The binder covers a mostly helical surface of its target, a DUF2513 domain-containing protein from Bacilli. Acidic side chains lie among aromatic and aliphatic ones here, and the target's N-terminal loop also forms part of the site.

Target sequence: MITIGESFELFLETLKHSNPNVLTLSDELIEYYLLEGFAIEAPAYLSKFTLDRLSNEGIIDKEILGESKRLQSVYFLIDQMKVWDSPSIKKSSEWKEVFSLSDKICELVHKKWTDEEIEYLKTL

The starting design is a 91-residue minibinder that meets this surface with its first two helices.

Starting sequence: DFDELDRLLFEFKQVLKRRRFFRIFFRGLRRFSPRERRRYERFRRERRSVARAIRRFYRALDNGRTDEIDQLYVEVVQQLREFLAEEAALQ

Structure prediction before any mutation:
Amino acid sequence: MITIGESFELFLETLKHSNPNVLTLSDELIEYYLLEGFAIEAPAYLSKFTLDRLSNEGIIDKEILGESKRLQSVYFLIDQMKVWDSPSIKKSSEWKEVFSLSDKICELVHKKWTDEEIEYLKTL
Amino acid sequence: DFDELDRLLFEFKQVLKRRRFFRIFFRGLRRFSPRERRRYERFRRERRSVARAIRRFYRALDNGRTDEIDQLYVEVVQQLREFLAEEAALQ
Repeated sequence: MITIGESFELFLETLKHSNPNVLTLSDELIEYYLLEGFAIEAPAYLSKFTLDRLSNEGIIDKEILGESKRLQSVYFLIDQMKVWDSPSIKKSSEWKEVFSLSDKICELVHKKWTDEEIEYLKTL
Repeated sequence: DFDELDRLLFEFKQVLKRRRFFRIFFRGLRRFSPRERRRYERFRRERRSVARAIRRFYRALDNGRTDEIDQLYVEVVQQLREFLAEEAALQ
């Protein structure tokens, strides 16, 4: 099993790949970050298993946990829809919710932890 | 229990990162040969199959579908091992 620090790093990386700033990139990079990154990462690193582990260690609080569970739910909704192309990613209300949730979760993490504390937590 | 899956997922991510660089390089060089295009399309299909196996397993795990979890675990591990073995053989 990967360490708790590796689990936290992969959680954060999943959020980075679903950051709304991704929409400012070329269609190829959007496809990479969302379809080859987030789409593969979210089922694992936003799973109940991962989130409960991070929560039990106090790395994420109840608000981060709740928003992350919501993000996972929206991912599985999108997974069943035909919105995997770049035009749909830019227009879909479900993708807009993904970007909004990811941005909010990142904000909450940085409210709880400084950048230095985040780097330390990844080493655990 | 999840040790093998965690390791395989990490290695799968590393392959995808390397292939992203190749895709960006192709855009900068204008195009693939027909052989390279066929190889890239096969890679995309195989990636999609592995991604589906990952999603099915974690969805079943999160939803508490205990009747499917063991079989889906075997399937995702097997598909990851096969994918990674194929990628290593191309090195």

All structures and outcomes here come from computation, and none reflects a measured affinity. Each mutant is made from the working design, the best so far, and compared with it. Mutations are always in the binder.

## Mutant 1: Arg55His

Arg55, in helix 2, lies against target Tyr75 and forms a salt bridge with target Asp79. Histidine here is predicted to weaken binding and is not kept. It touches target Tyr75 and Phe76 and hydrogen-bonds to Asp79, but a shorter, mostly neutral side chain is probably a poor substitute for the charge pair.

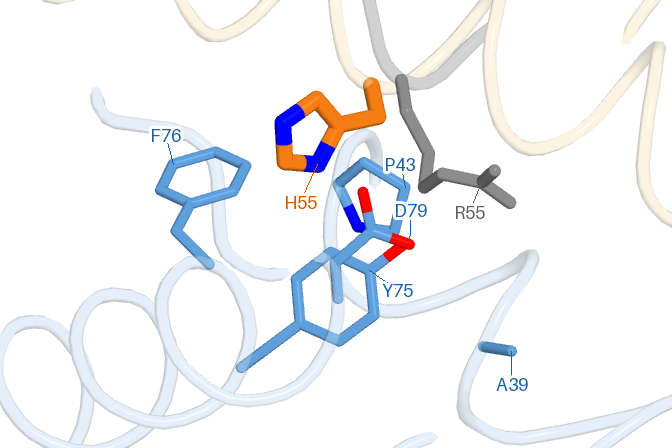
Arg55His near target Tyr75, Phe76 and Asp79, with the old side chain gray, the new one orange and target residues blue. Throughout, dashed lines are the polar contacts of just the one model drawn; only those that persist from model to model count as bonds in the text.

## Mutant 2: Asp6Glu

Asp6, in helix 1, touches target Ile2 and hydrogen-bonds to its backbone. Glutamate is predicted to be tolerated without benefit, so aspartate stays. Glu6 preserves those interactions and also reaches target Met1, apparently doing much the same job.

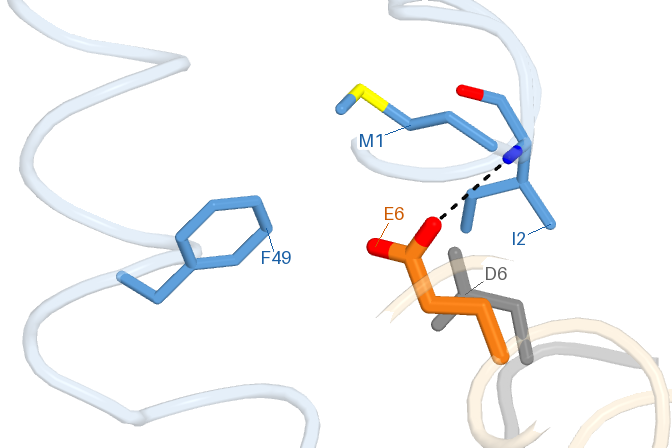
Asp6Glu beside target Met1, Ile2 and Phe49.

## Mutant 3: Lys13Arg, Arg44Phe, Arg55Tyr

Lys13, in helix 1, touches target Leu10 and forms salt bridges with target Glu13 and Glu41. In helix 2, Arg44 grazes target Glu31, while Arg55 meets target Tyr75 and Asp79.

This mutant is far less likely to bind, by the model, and is dropped. It cannot be placed reliably on the target, so its contacts cannot be read. Removing positive charge opposite an acidic surface may contribute, but no mutation can be singled out.

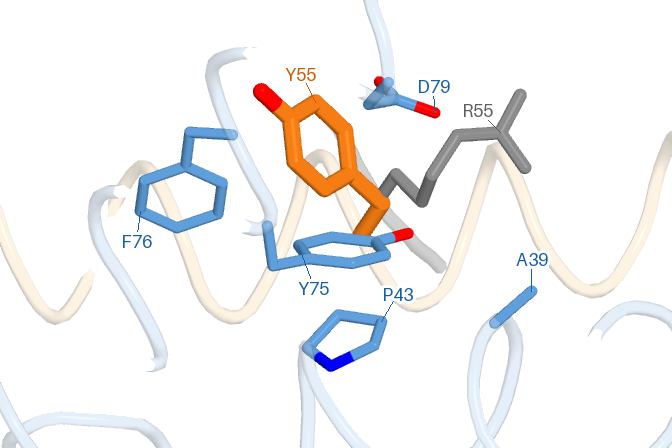
Arg55Tyr with target Tyr75, Phe76 and Asp79.

## Mutant 4: Asp6Ala

Alanine removes the carboxylate through which Asp6 bonds to the backbone of target Ile2. Predicted binding is about the same, and the working design stands. Ala6 still touches Ile2, and binder Phe10 gains contact with target Ile2 and Glu6. The lost hydrogen bond seems dispensable, or is offset nearby.

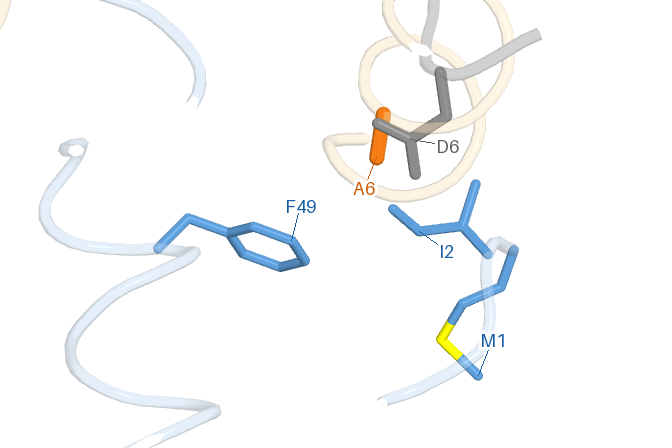
Asp6Ala beside target Met1, Ile2 and Phe49.

## Mutant 5: Asp3Val, Asp6Met, Arg48Leu

In helix 1, Asp3 and Asp6 hydrogen-bond to the backbone of target Met1 and Ile2, respectively. Arg48, in helix 2, has no lasting target contact. The combination is predicted to be damaging and is set aside.

Val3 touches target Met1, and Met6 touches target Ile2 and Phe49, but both hydrogen bonds are gone. Nonpolar side chains may suit this exposed backbone poorly, though losing the charge of binder Arg48 could also matter.

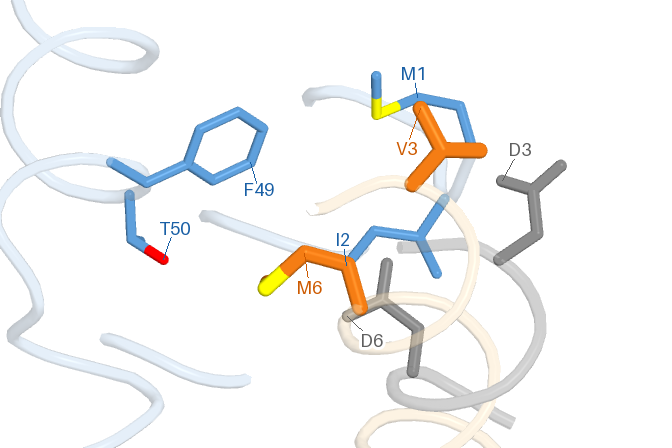
Asp3Val and Asp6Met near target Met1, Ile2 and Phe49.

## Mutant 6: Lys13Val

Lys13 rests against target Leu10 and pairs with target Glu13 and Glu41, whereas valine is short and uncharged. The mutation is predicted to strengthen binding greatly, and this mutant becomes the working design.

Val13 keeps the Leu10 contact and gives up the salt bridges, while binder Phe10 settles against target Ile2 and Glu6. A compact hydrophobic residue may let helix 1 seat better and avoid the cost of stripping water from lysine. Salt bridges do not always repay that cost.

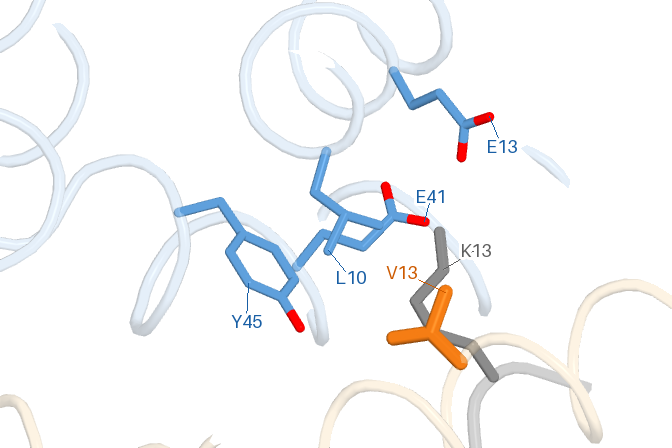
Lys13Val among target Leu10, Glu13, Glu41 and Tyr45.

## Mutant 7: Asp3Leu, Leu16Tyr, Tyr58Ile

In helix 1, Asp3 hydrogen-bonds to target Met1 and Leu16 touches target Ile40. Tyr58, in helix 2, covers target Pro43, Ala44 and Ser47. Together the mutations are predicted to weaken binding sharply, and none is kept.

Leu3 loses the hydrogen bonding, Tyr16 meets target Tyr32 and Glu36 instead of Ile40, and Ile58 only brushes target Pro43 and Ser47. Disturbing several parts of the interface at once may explain the size of the loss.

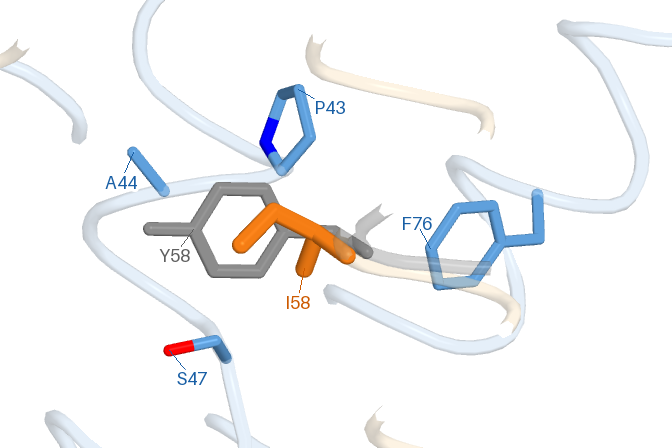
Tyr58Ile opposite target Pro43, Ala44 and Ser47.

## Mutant 8: Val13Ile, Ala51Glu, Asp62Glu

Val13 touches target Leu10. In helix 2, Ala51 sits against target Ile40, and Asp62 scarcely reaches target Gln72 and Phe76. By the model, the mutant is about as likely to bind as the working design, which stays.

Ile13 now contacts target Tyr45, Glu51 remains on target Ile40, and Glu62 meets target Gln72. Isoleucine's likeness to valine may help explain the tolerance, although opposing effects could be cancelling.

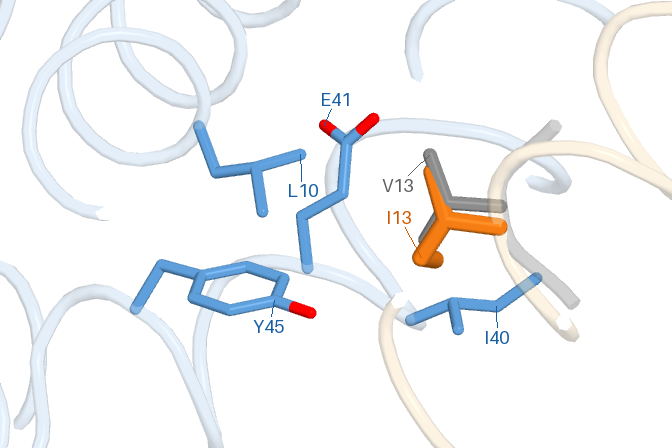
Val13Ile with target Leu10, Ile40, Glu41 and Tyr45.

## Mutant 9: Phe43Tyr, Tyr58Phe, Asp62His

All three positions lie in helix 2. Phe43 has no stable target partner, Tyr58 covers target Pro43, Ala44 and Ser47, and Asp62 skims target Gln72 and Phe76. The set is predicted to be advantageous, and all three mutations join Val13 in the working design.

Phe58 covers the same patch without a hydroxyl, His62 lies against target Ser73 and Phe76, and Tyr43 still finds no partner. The fuller contact of histidine is a plausible source of the gain, but it is not tested alone.

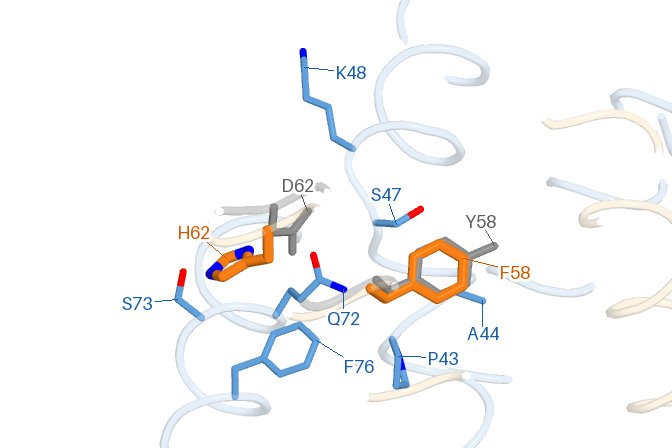
Tyr58Phe and Asp62His with target Pro43, Ala44, Ser47, Ser73 and Phe76.

## Mutant 10: Leu9Ile

Leu9, in helix 1, makes only glancing contact with target Ala44 and Tyr45. Its isomer is predicted to be neutral and is not adopted. Ile9 fits more closely against both residues, and binder Arg7 gains a salt bridge with target Glu6. The contacts do not explain why no benefit follows.

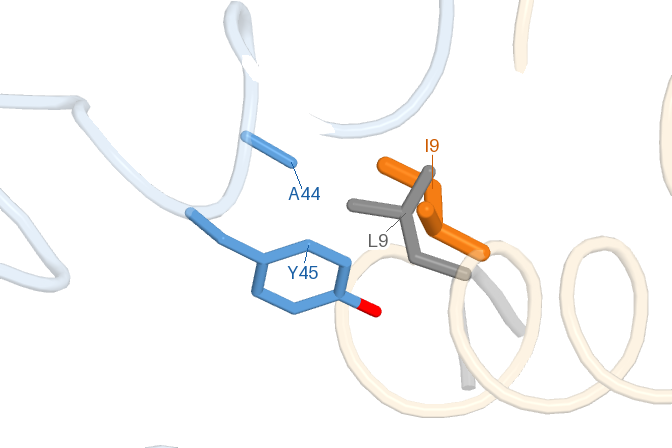
Leu9Ile beside target Ala44 and Tyr45.

## Mutant 11: Phe10Ile, Phe12Tyr, Arg47Tyr

In helix 1, Phe10 spans target Ile2, Glu6 and Leu10, and Phe12 touches target Ile40. Arg47, in helix 2, also touches Ile40 and forms a salt bridge with target Glu36. These mutations are predicted to be severely damaging and are discarded.

Ile10 loses target Glu6, while Tyr12 stays on target Ile40. Tyr47 trades its salt bridge for a hydrogen bond and, like binder Leu16, leaves Ile40. Thinner packing and the lost charge pair may both contribute.

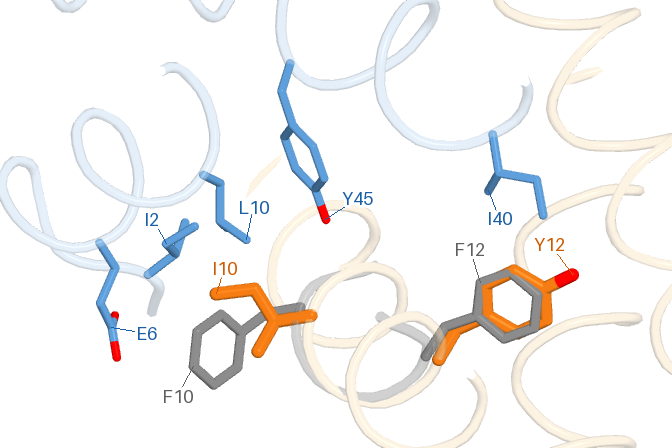
Phe10Ile and Phe12Tyr near target Ile2, Glu6, Leu10 and Ile40.

## Mutant 12: Phe25Lys

Phe25, in helix 1, makes no consistent contact with the target. Lysine is predicted to be tolerated, leaving the working design as it is. Lys25 has no regular partner either, which probably explains why so large a chemical change matters so little.

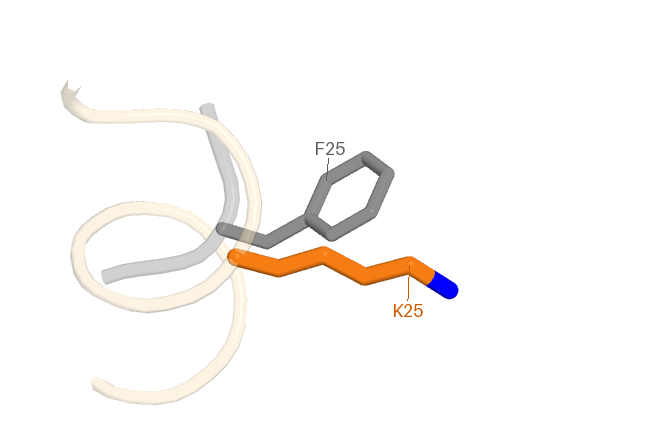
Phe25Lys, with no target residue near enough to draw.

## Mutant 13: Phe2Tyr

Phe2, at the start of helix 1, leans on target Phe49. Adding a hydroxyl leaves predicted binding essentially unchanged, so phenylalanine remains. Tyr2 makes the same contact, suggesting that either aromatic ring serves.

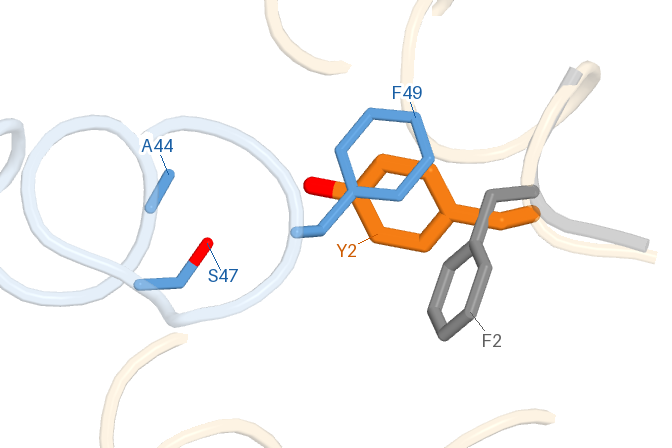
Phe2Tyr near target Ala44, Ser47 and Phe49.

## Mutant 14: Phe2Glu, Arg47Lys, Arg59Tyr

Phe2 touches target Phe49, and Arg47 engages target Glu36 and Ile40. Arg59, in helix 2, lies along target Phe76 and Gln80 and pairs with target Asp79. By the model, this mutant is less likely to bind, and it is not carried forward.

Glu2 lets go of target Phe49, Lys47 keeps its salt bridge but loses target Ile40, and Tyr59 keeps the packing but loses the bridge to target Asp79. Any of these losses could be responsible.

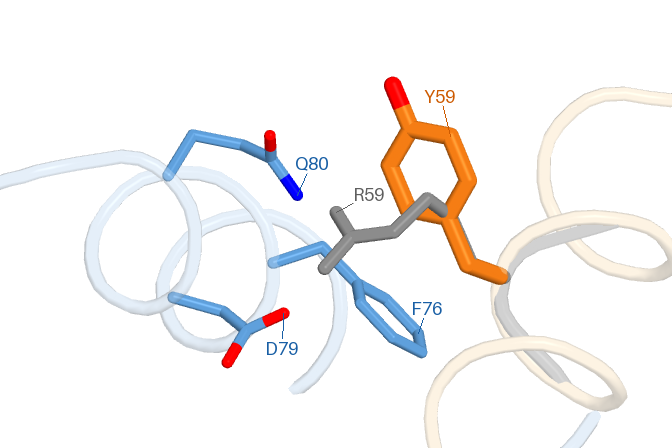
Arg59Tyr with target Phe76, Asp79 and Gln80.

## Mutant 15: Asp3Glu, Arg47Leu, Phe58Leu

Asp3 contacts target Met1, Arg47 meets target Glu36 and Ile40, and Phe58 covers target Pro43, Ala44 and Ser47. Weaker binding is predicted for the combination, so the working design is retained.

Glu3 stays with target Met1, but Leu47 loses the salt bridge and target Ile40, and Leu58 no longer reaches target Ser47. The two leucines are the likelier causes, though their effects cannot be separated.

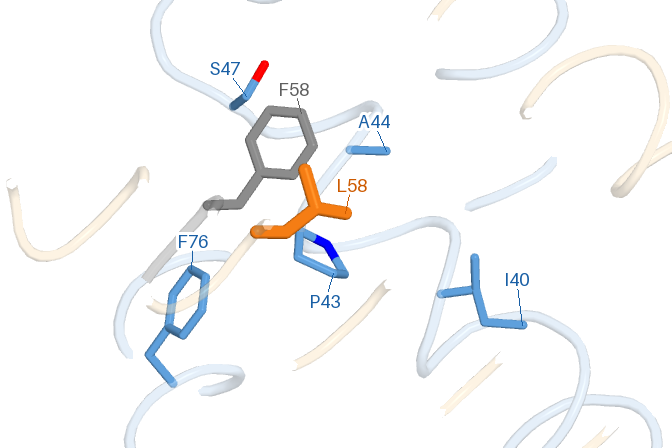
Phe58Leu opposite target Pro43, Ala44 and Ser47.

## Mutant 16: Phe58Ile

Here the only mutation replaces the ring lying over target Pro43, Ala44 and Ser47 with a branched aliphatic side chain. It is predicted to be damaging, and Phe58 stays.

Ile58 touches only target Pro43, the binder shifts on the target, and binder Phe2 loses target Phe49. A broad, flat ring seems to help hold the binder in position, which also fits the losses in mutants 7 and 15.

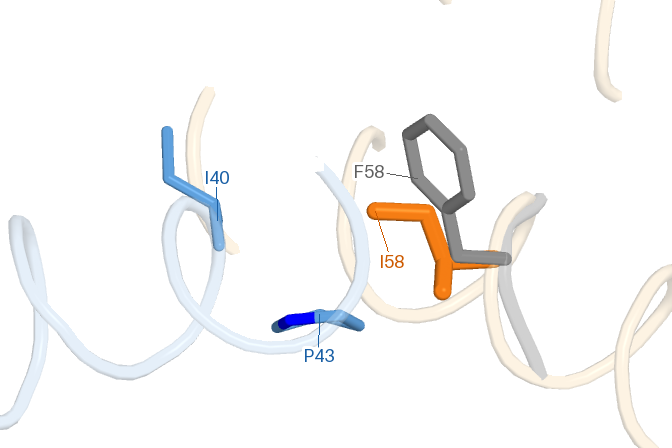
Phe58Ile near target Ile40 and Pro43, with the old binder laid onto the new pose.

## Mutant 17: Tyr40Asp

Binder Tyr40, in helix 2, has no persistent contact with the target. With aspartate, the design is about equally likely to bind, by the model, and the mutation is not kept. Asp40 does not engage the target either, so its charge probably stays clear of the acidic surface.

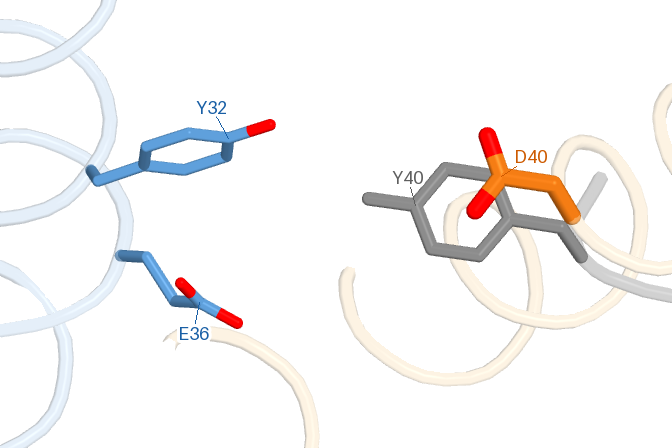
Tyr40Asp with target Tyr32 and Glu36.

## Mutant 18: Asp3Glu

Asp3 touches target Met1, and their backbones share a hydrogen bond. On its own, glutamate is predicted to be tolerated but brings no gain, so aspartate stays. Glu3 preserves both interactions, which supports the inference that the leucines account for the loss in mutant 15.

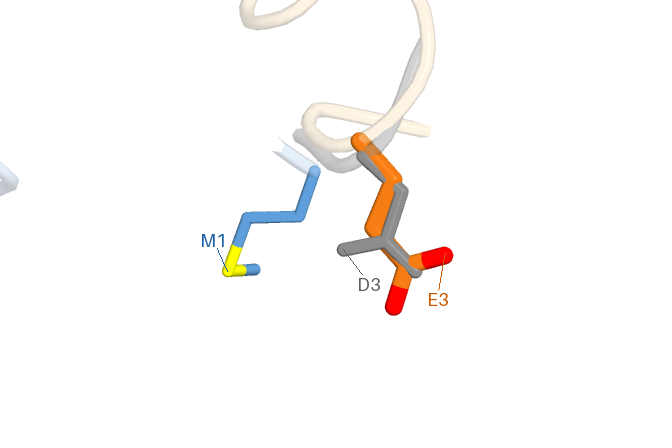
Asp3Glu beside target Met1.

## The final design and what the target favors

The best design is mutant 9, which carries Lys13Val, Phe43Tyr, Tyr58Phe and Asp62His. By the model, it is far more likely to bind than the starting design, and its interface is predicted with confidence.

Final sequence: DFDELDRLLFEFVQVLKRRRFFRIFFRGLRRFSPRERRRYERYRRERRSVARAIRRFFRALHNGRTDEIDQLYVEVVQQLREFLAEEAALQ

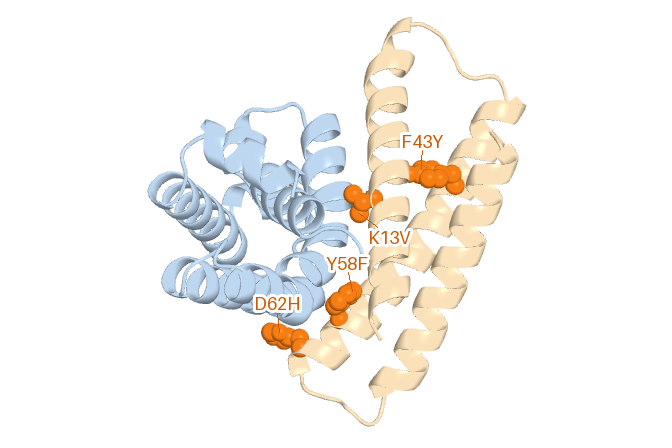
The final complex, with the target pale blue, the binder pale orange and side chains that differ from the start as orange spheres.

Although the site is acidic, the predictions favor hydrophobic side chains along much of binder helix 1. The clearest case is position 13, where valine, finally resting on target Tyr45, does far better than a salt-bridging lysine. Binder Phe10 covers target Ile2, Glu6 and Leu10, while binder Phe12 and Leu16 meet target Ile40. Position 2 accepts phenylalanine or tyrosine against target Phe49. On helix 2, the predictions favor an aromatic ring at position 58 over target Pro43, Ala44 and Ser47, and possibly histidine at 62 beside target Ser73 and Phe76.

Elsewhere on helix 2, the predictions favor arginine: at 55 toward target Asp79 and, on evidence from combined mutations only, at 47 toward target Glu36 and 59 toward target Asp79. Binder Arg20, Arg23, Ile24 and Arg27 cover the target helix around Glu28 and Tyr32, but their preferences are untested. Binder positions 3 and 6 accept either acid, 6 also accepts alanine, and 25 and 40 tolerate the charged residues tried.

The changes to avoid, by these predictions, are a return to lysine at 13, an aliphatic residue at 58 and histidine at 55. Less certainly, they also argue against replacing Arg47 or Arg59 and against making positions 3 and 6 nonpolar together.